Q: The target is a heavy metal resistance transcriptional regulator from Thermotoga: MKLHELFHILSNETRLKILTLLLEKEMCVCQILASIGTTQPNISQHLHVLKNHGIVKSRREDSFVYYSIDERFLEKYPFLITILERARKEYGVKAVNSCSLQNLSNKE

The starting binder is a nanobody: QLQLVESGGGLVQAGGSLRLSCTASGSRRVMGWFRQGPGKEREFVAYILTRSGVTYYADSVKGRFTISRDNAKNTLYLQMNSLKSEDTAVYYCAAGDTVPLYNAVWGKGTRVTVSS

Co-folded model of the target and the binder:
Amino acid sequence: MKLHELFHILSNETRLKILTLLLEKEMCVCQILASIGTTQPNISQHLHVLKNHGIVKSRREDSFVYYSIDERFLEKYPFLITILERARKEYGVKAVNSCSLQNLSNKE
Amino acid sequence: QLQLVESGGGLVQAGGSLRLSCTASGSRRVMGWFRQGPGKEREFVAYILTRSGVTYYADSVKGRFTISRDNAKNTLYLQMNSLKSEDTAVYYCAAGDTVPLYNAVWGKGTRVTVSS
Repeated sequence: MKLHELFHILSNETRLKILTLLLEKEMCVCQILASIGTTQPNISQHLHVLKNHGIVKSRREDSFVYYSIDERFLEKYPFLITILERARKEYGVKAVNSCSLQNLSNKE
Repeated sequence: QLQLVESGGGLVQAGGSLRLSCTASGSRRVMGWFRQGPGKEREFVAYILTRSGVTYYADSVKGRFTISRDNAKNTLYLQMNSLKSEDTAVYYCAAGDTVPLYNAVWGKGTRVTVSS
């Protein structure tokens, strides 16, 4: 991936927030939604973009898909740790450990 | 089988320093430290990407703790400065291939007690 393509992907606020959370914890979509406060289809779309570009990877456990940062991506772009640490402090997003049914609207 | 052996734990006064070591019988892409305080769940402390040397720290320890690795000896270190009573825990070395570490190989832990 060329550097300007990387910056285009990271220019999205929601995708940056997702990545700041994944630095500390592997998370499913519902945990990410509970932490960020947007609809589940929006979060799933951003995770799809990140996965297709090799930035995150996923695994299935029971009925949930869990996401983590692809460690090879961070090794290729080690400066991203510093950028993501600054983004985490700027946004103040905190990981939520639980998936509440109130955070998973079936109408969304 | 990968084996991890921690050492360097002990009793220290608040404001003091300790250095933890973890000797590994092999390598993984990511190594890190976790801790479990009395009555608490195990929590993340720091990790290092073994090939690039990139580090990441929990907010509670950033600026006070330094993770490092001697690649030739497969030894992971945690330098702990300005220790607080809240740092009292069993400290675990962990190694794996994910960011953050999950399904990692764990050491048996080393106890750190910070007295006030």

Where is the site?

A: It includes the target's hydrophobic L23, I69, L74 and I81, acidic E24, E26, E71, E75 and E85, and basic K57, R59, R72 and R88. Numbering is sequential along each chain, with no antibody scheme. All structures and binding outcomes here are predictions, untested by experiment.

Q: Call the best design so far the parent sequence. Say we engineer R29Y into it. Predicted gain, loss, or no real change in binding?

A: Loss. The binder has no reliable placement with either arginine or tyrosine, so contacts cannot explain why.

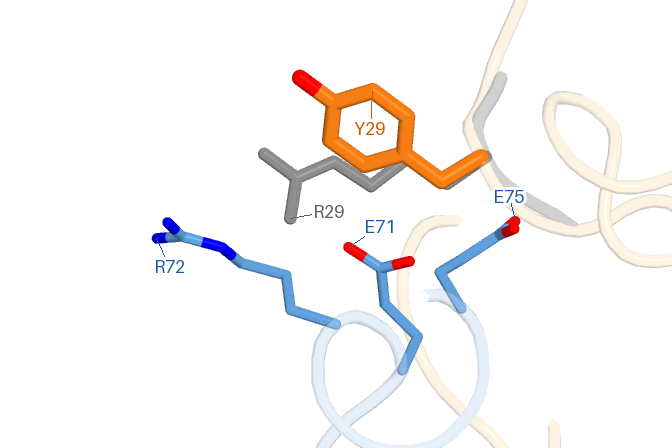
R29Y near target E71, R72 and E75, with the old side chain gray, the new one orange and target residues blue. These views use one predicted model apiece and draw its polar contacts as dashes; a bond that most other predictions lack is treated as absent in the text.

Q: How does the P100G variant fare against the parent sequence?

A: It fares better in the prediction and is kept. The binder now takes a definite position, with G100 grazing target E24, K25 and E26. Replacing rigid proline with small, flexible glycine may let the loop settle there.

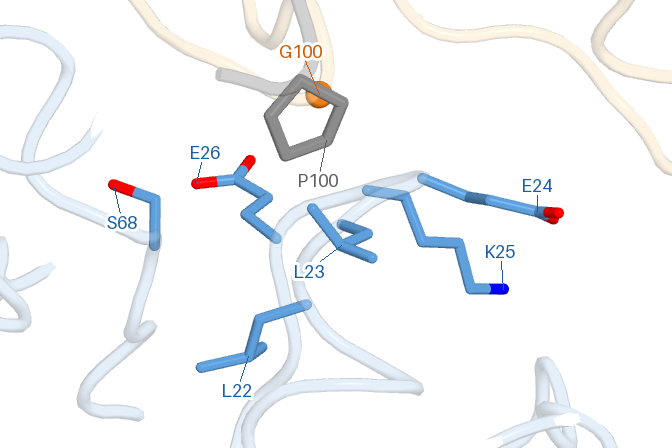
P100G beside target E24, K25 and E26.

Q: Might V54E be expected to bind more poorly?

A: Yes, far more poorly. Binder V54 lightly touches target L74, P78 and I81, whereas the variant has no dependable placement. A charge probably suits this nonpolar patch badly.

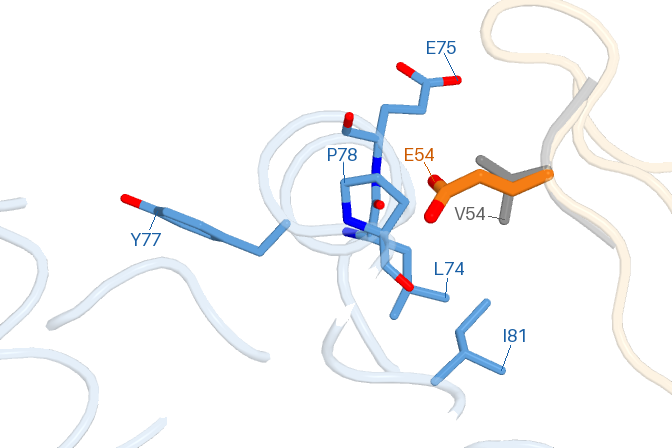
V54E overlaid on the earlier pose, near target L74, P78 and I81.

Q: What happens to affinity with Y47L/Y102F?

A: Predicted affinity falls sharply, and no clear binding mode remains. In the parent sequence, Y47 hydrogen-bonds to the target's L23 backbone and Y102 rests against target E26 and R59. Leucine cannot make that bond, though either change could be responsible.

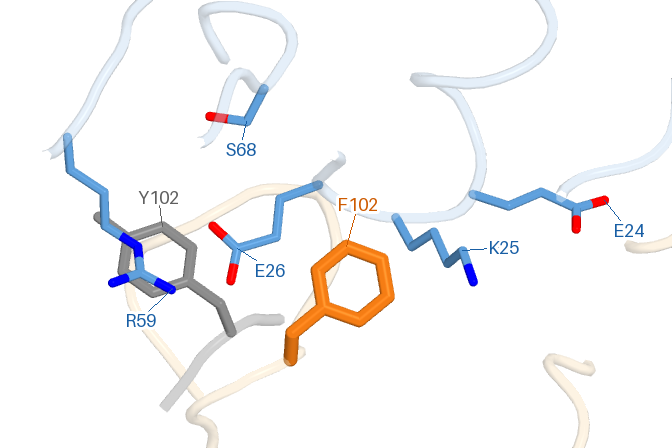
Y102F overlaid on the earlier pose, near target E26 and R59.

Q: Say we introduce Y47R/V99A. Gain, loss, or no real change?

A: A large predicted loss, with no settled placement. The variant replaces the tyrosine bonded to target L23 and trims the valine lying against target E71. Their effects cannot be separated.

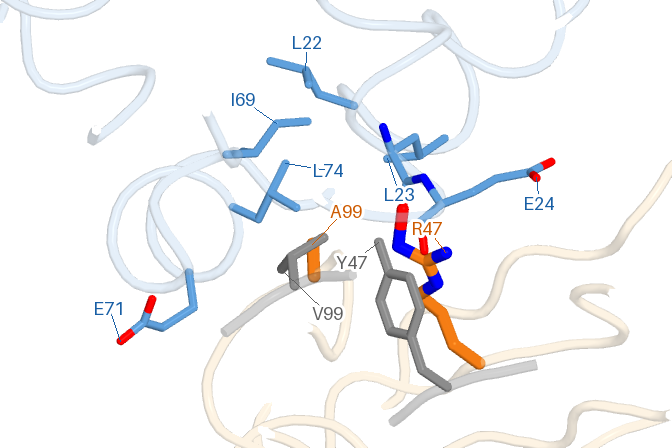
Y47R and V99A with target L23, I69, E71 and L74.

Q: How does G100E compare with the parent sequence?

A: It is predicted to fare far worse. Glycine's light contacts give way to an uncertain placement, perhaps because glutamate brings bulk and negative charge beside target E24 and E26.

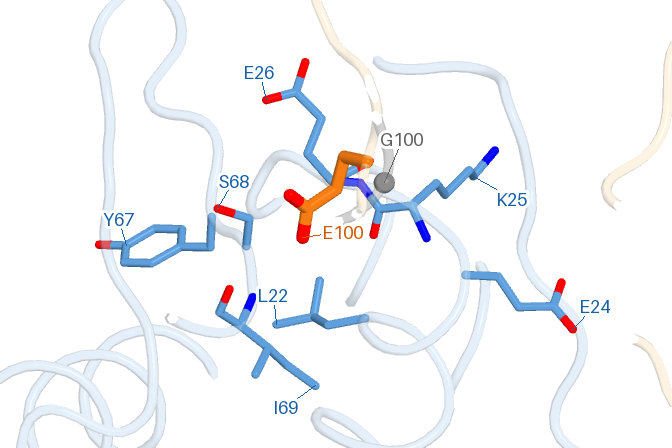
G100E overlaid on the earlier pose, near target E24, K25 and E26.

Q: Might R51K bind more poorly?

A: No; predicted binding is similar, and R51 stays. The binder's arginine only brushes target E75, while lysine sits more snugly against it. Both are positive, which may explain the tie.

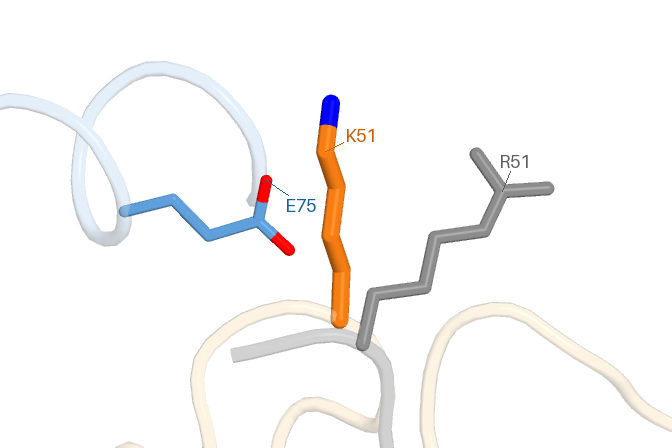
R51K beside target E75.

Q: What does R29K/Y102S do to affinity?

A: Predicted affinity rises greatly, and both changes are kept. Binder K29 retains arginine's salt bridge to target E71 and now nestles against it, while its like-charged target neighbour switches from R72 to K57. Binder S102 gives up tyrosine's contact with target R59 but stays against E26, adding a hydrogen bond to it. Neither change can take sole credit.

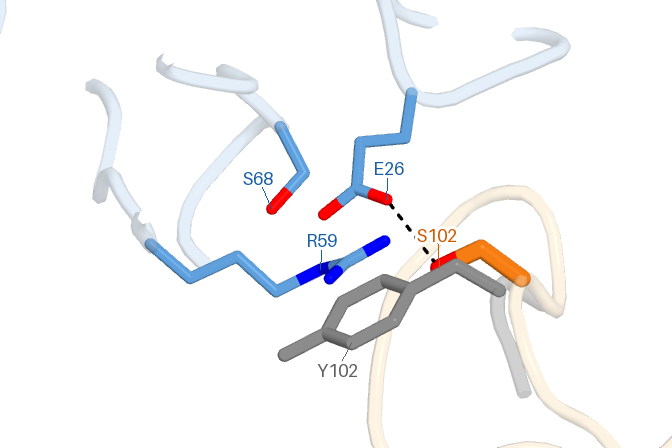
Y102S with target E26, R59 and S68.

Q: Suppose we make S52K. Gain, loss, or neither?

A: A predicted gain, carried forward. Serine and lysine both lie against target E75, but now binder R51 forms a salt bridge with E75, binder V54 leans on it, and binder Y56 hydrogen-bonds to target E24. The added positive charge plausibly draws this loop toward the acidic surface.

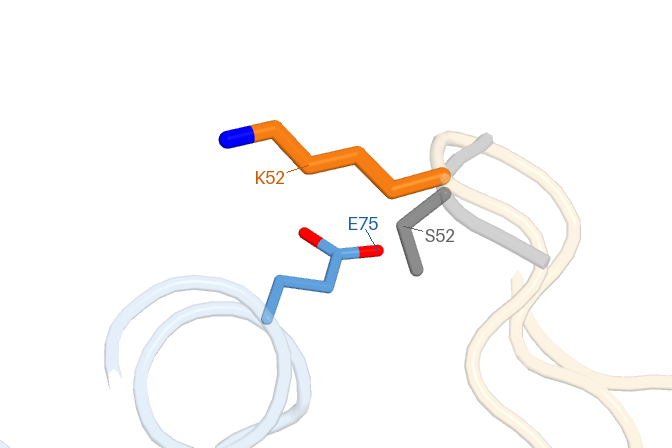
S52K beside target E75.

Q: How does K52Q fare?

A: Worse, by prediction, so lysine stays. Glutamine still contacts target E75 but is neutral, like serine, which suggests that charge matters here.

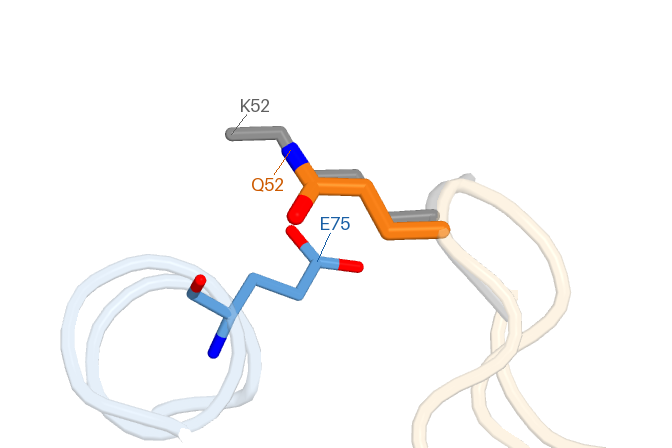
K52Q beside target E75.

Q: Would you expect poorer binding from S102G?

A: No; it is predicted to bind better and joins the parent sequence. Serine's hydrogen bond to target E26 disappears, and glycine only skims E26 and R59, but binder T98 now presses against E26. A better-seated loop may outweigh the lost bond.

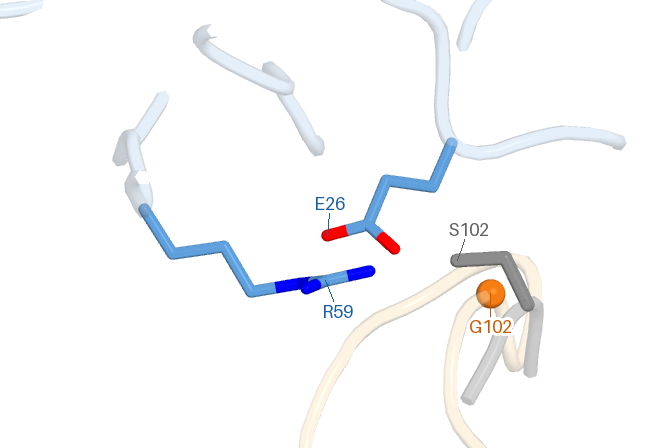
S102G with target E26 and R59.

Q: What happens to affinity when T98R is introduced?

A: Predicted affinity holds steady, and T98 stays. Arginine turns threonine's contact with target E26 into a salt bridge, but also lies against the target's positive K57 and R59. Attraction and repulsion may cancel.

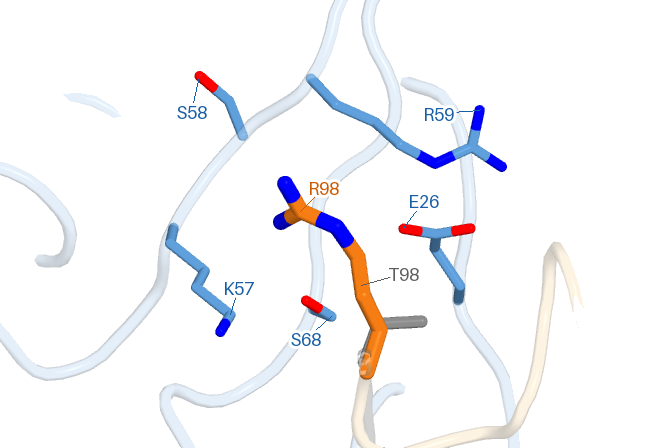
T98R among target E26, K57 and R59.

Q: Say we put G100E into the current parent sequence. Gain, loss, or no real change?

A: A large predicted loss. Glycine still skims target E24, K25 and E26, and glutamate again leaves no reliable placement. The intervening changes apparently do nothing to accommodate it.

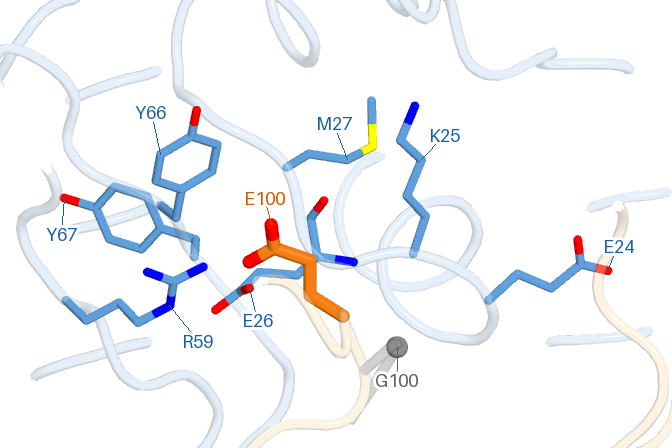
G100E overlaid on the earlier pose, near target E24, K25, E26 and R59.

Q: How does Y47V fare?

A: Far worse in the prediction. Valine loses the hydrogen bond to the target's L23 backbone and finds no lasting contact. The binder shifts, gaining some contacts, such as its V54 with target P78, but its F44 leaves target E24 and its L49 leaves target E71 and L74. This single change suggests that Y47 anchors the orientation.

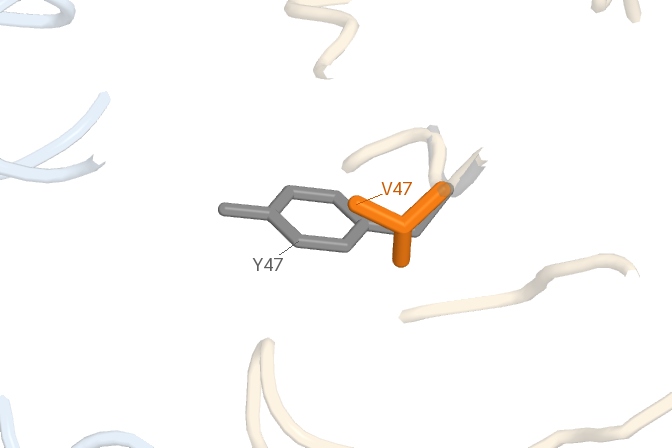
Y47V, with the old binder overlaid on the new pose.

Q: Might G100R be expected to bind more poorly?

A: Yes, poorer binding is expected. Where glycine makes only light contact, arginine forms salt bridges with target E24 and E85 and a backbone hydrogen bond with L23, though it also approaches positive R88. The binder shifts: its Y47 trades the bond to target L23 for one to E85, and its F44 and L49 lose target E24 and E71, respectively. The new contacts seem not to repay that disruption.

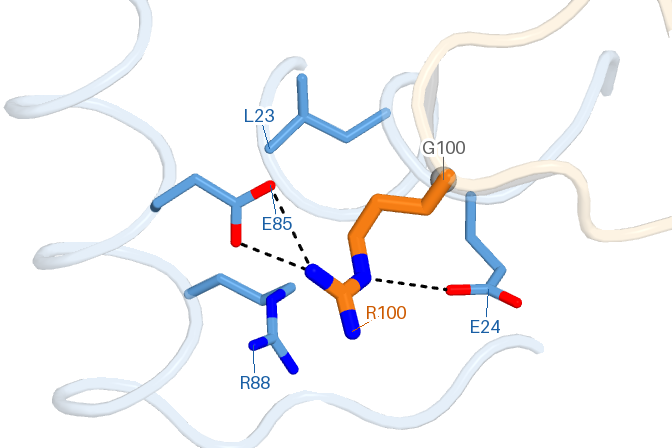
G100R near target L23, E24, E85 and R88, with the old binder overlaid on the new pose.

Q: What happens to affinity with L49Y?

A: Predicted affinity falls steeply. Binder L49 fits against target E71, L74 and E75, while the variant has no convincing placement. The aromatic ring is probably too large for that space.

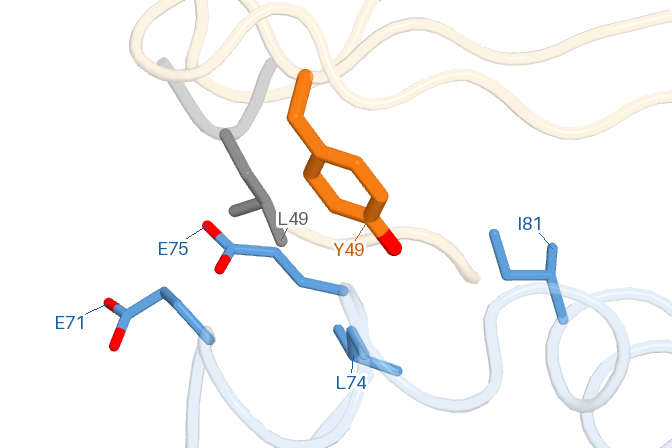
L49Y with target E71, L74, E75 and I81.

Q: Which design is best overall?

A: The one carrying R29K/S52K/P100G/Y102G, which has a confidently modelled interface and is predicted to bind far better than the start: QLQLVESGGGLVQAGGSLRLSCTASGSRKVMGWFRQGPGKEREFVAYILTRKGVTYYADSVKGRFTISRDNAKNTLYLQMNSLKSEDTAVYYCAAGDTVGLGNAVWGKGTRVTVSS

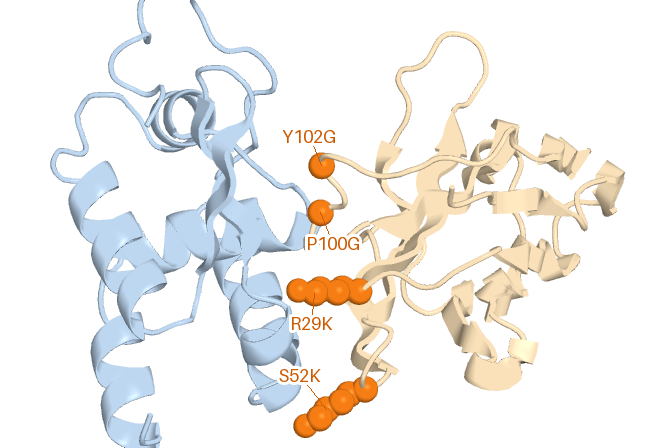
The final complex, with the target pale blue, the binder pale orange and side chains that differ from the start as orange spheres.

Q: What does this target want from a binder?

A: The predictions favor positive side chains facing its glutamates: binder K29 at target E71, R51 and K52 at E75, and K62 at E85. Binder D59 supplies the opposite charge for target R88, and binder D97 makes a backbone hydrogen bond with target K57.

They also favor tyrosine at binder position 47 to bond with the target's L23 backbone, and modest nonpolar side chains at 49 and 54. Binder V99 lies against target I69, E71 and L74, binder F44 against E24, and binder Y56 across L23, E24, I81 and E85, although no variant isolates these three.

Glycine does best among the residues tried at binder positions 100 and 102, beside target E26. The predictions argue against replacing Y47, putting tyrosine at 49, placing glutamate at 54 or 100, or gaining salt bridges at the cost of the established orientation.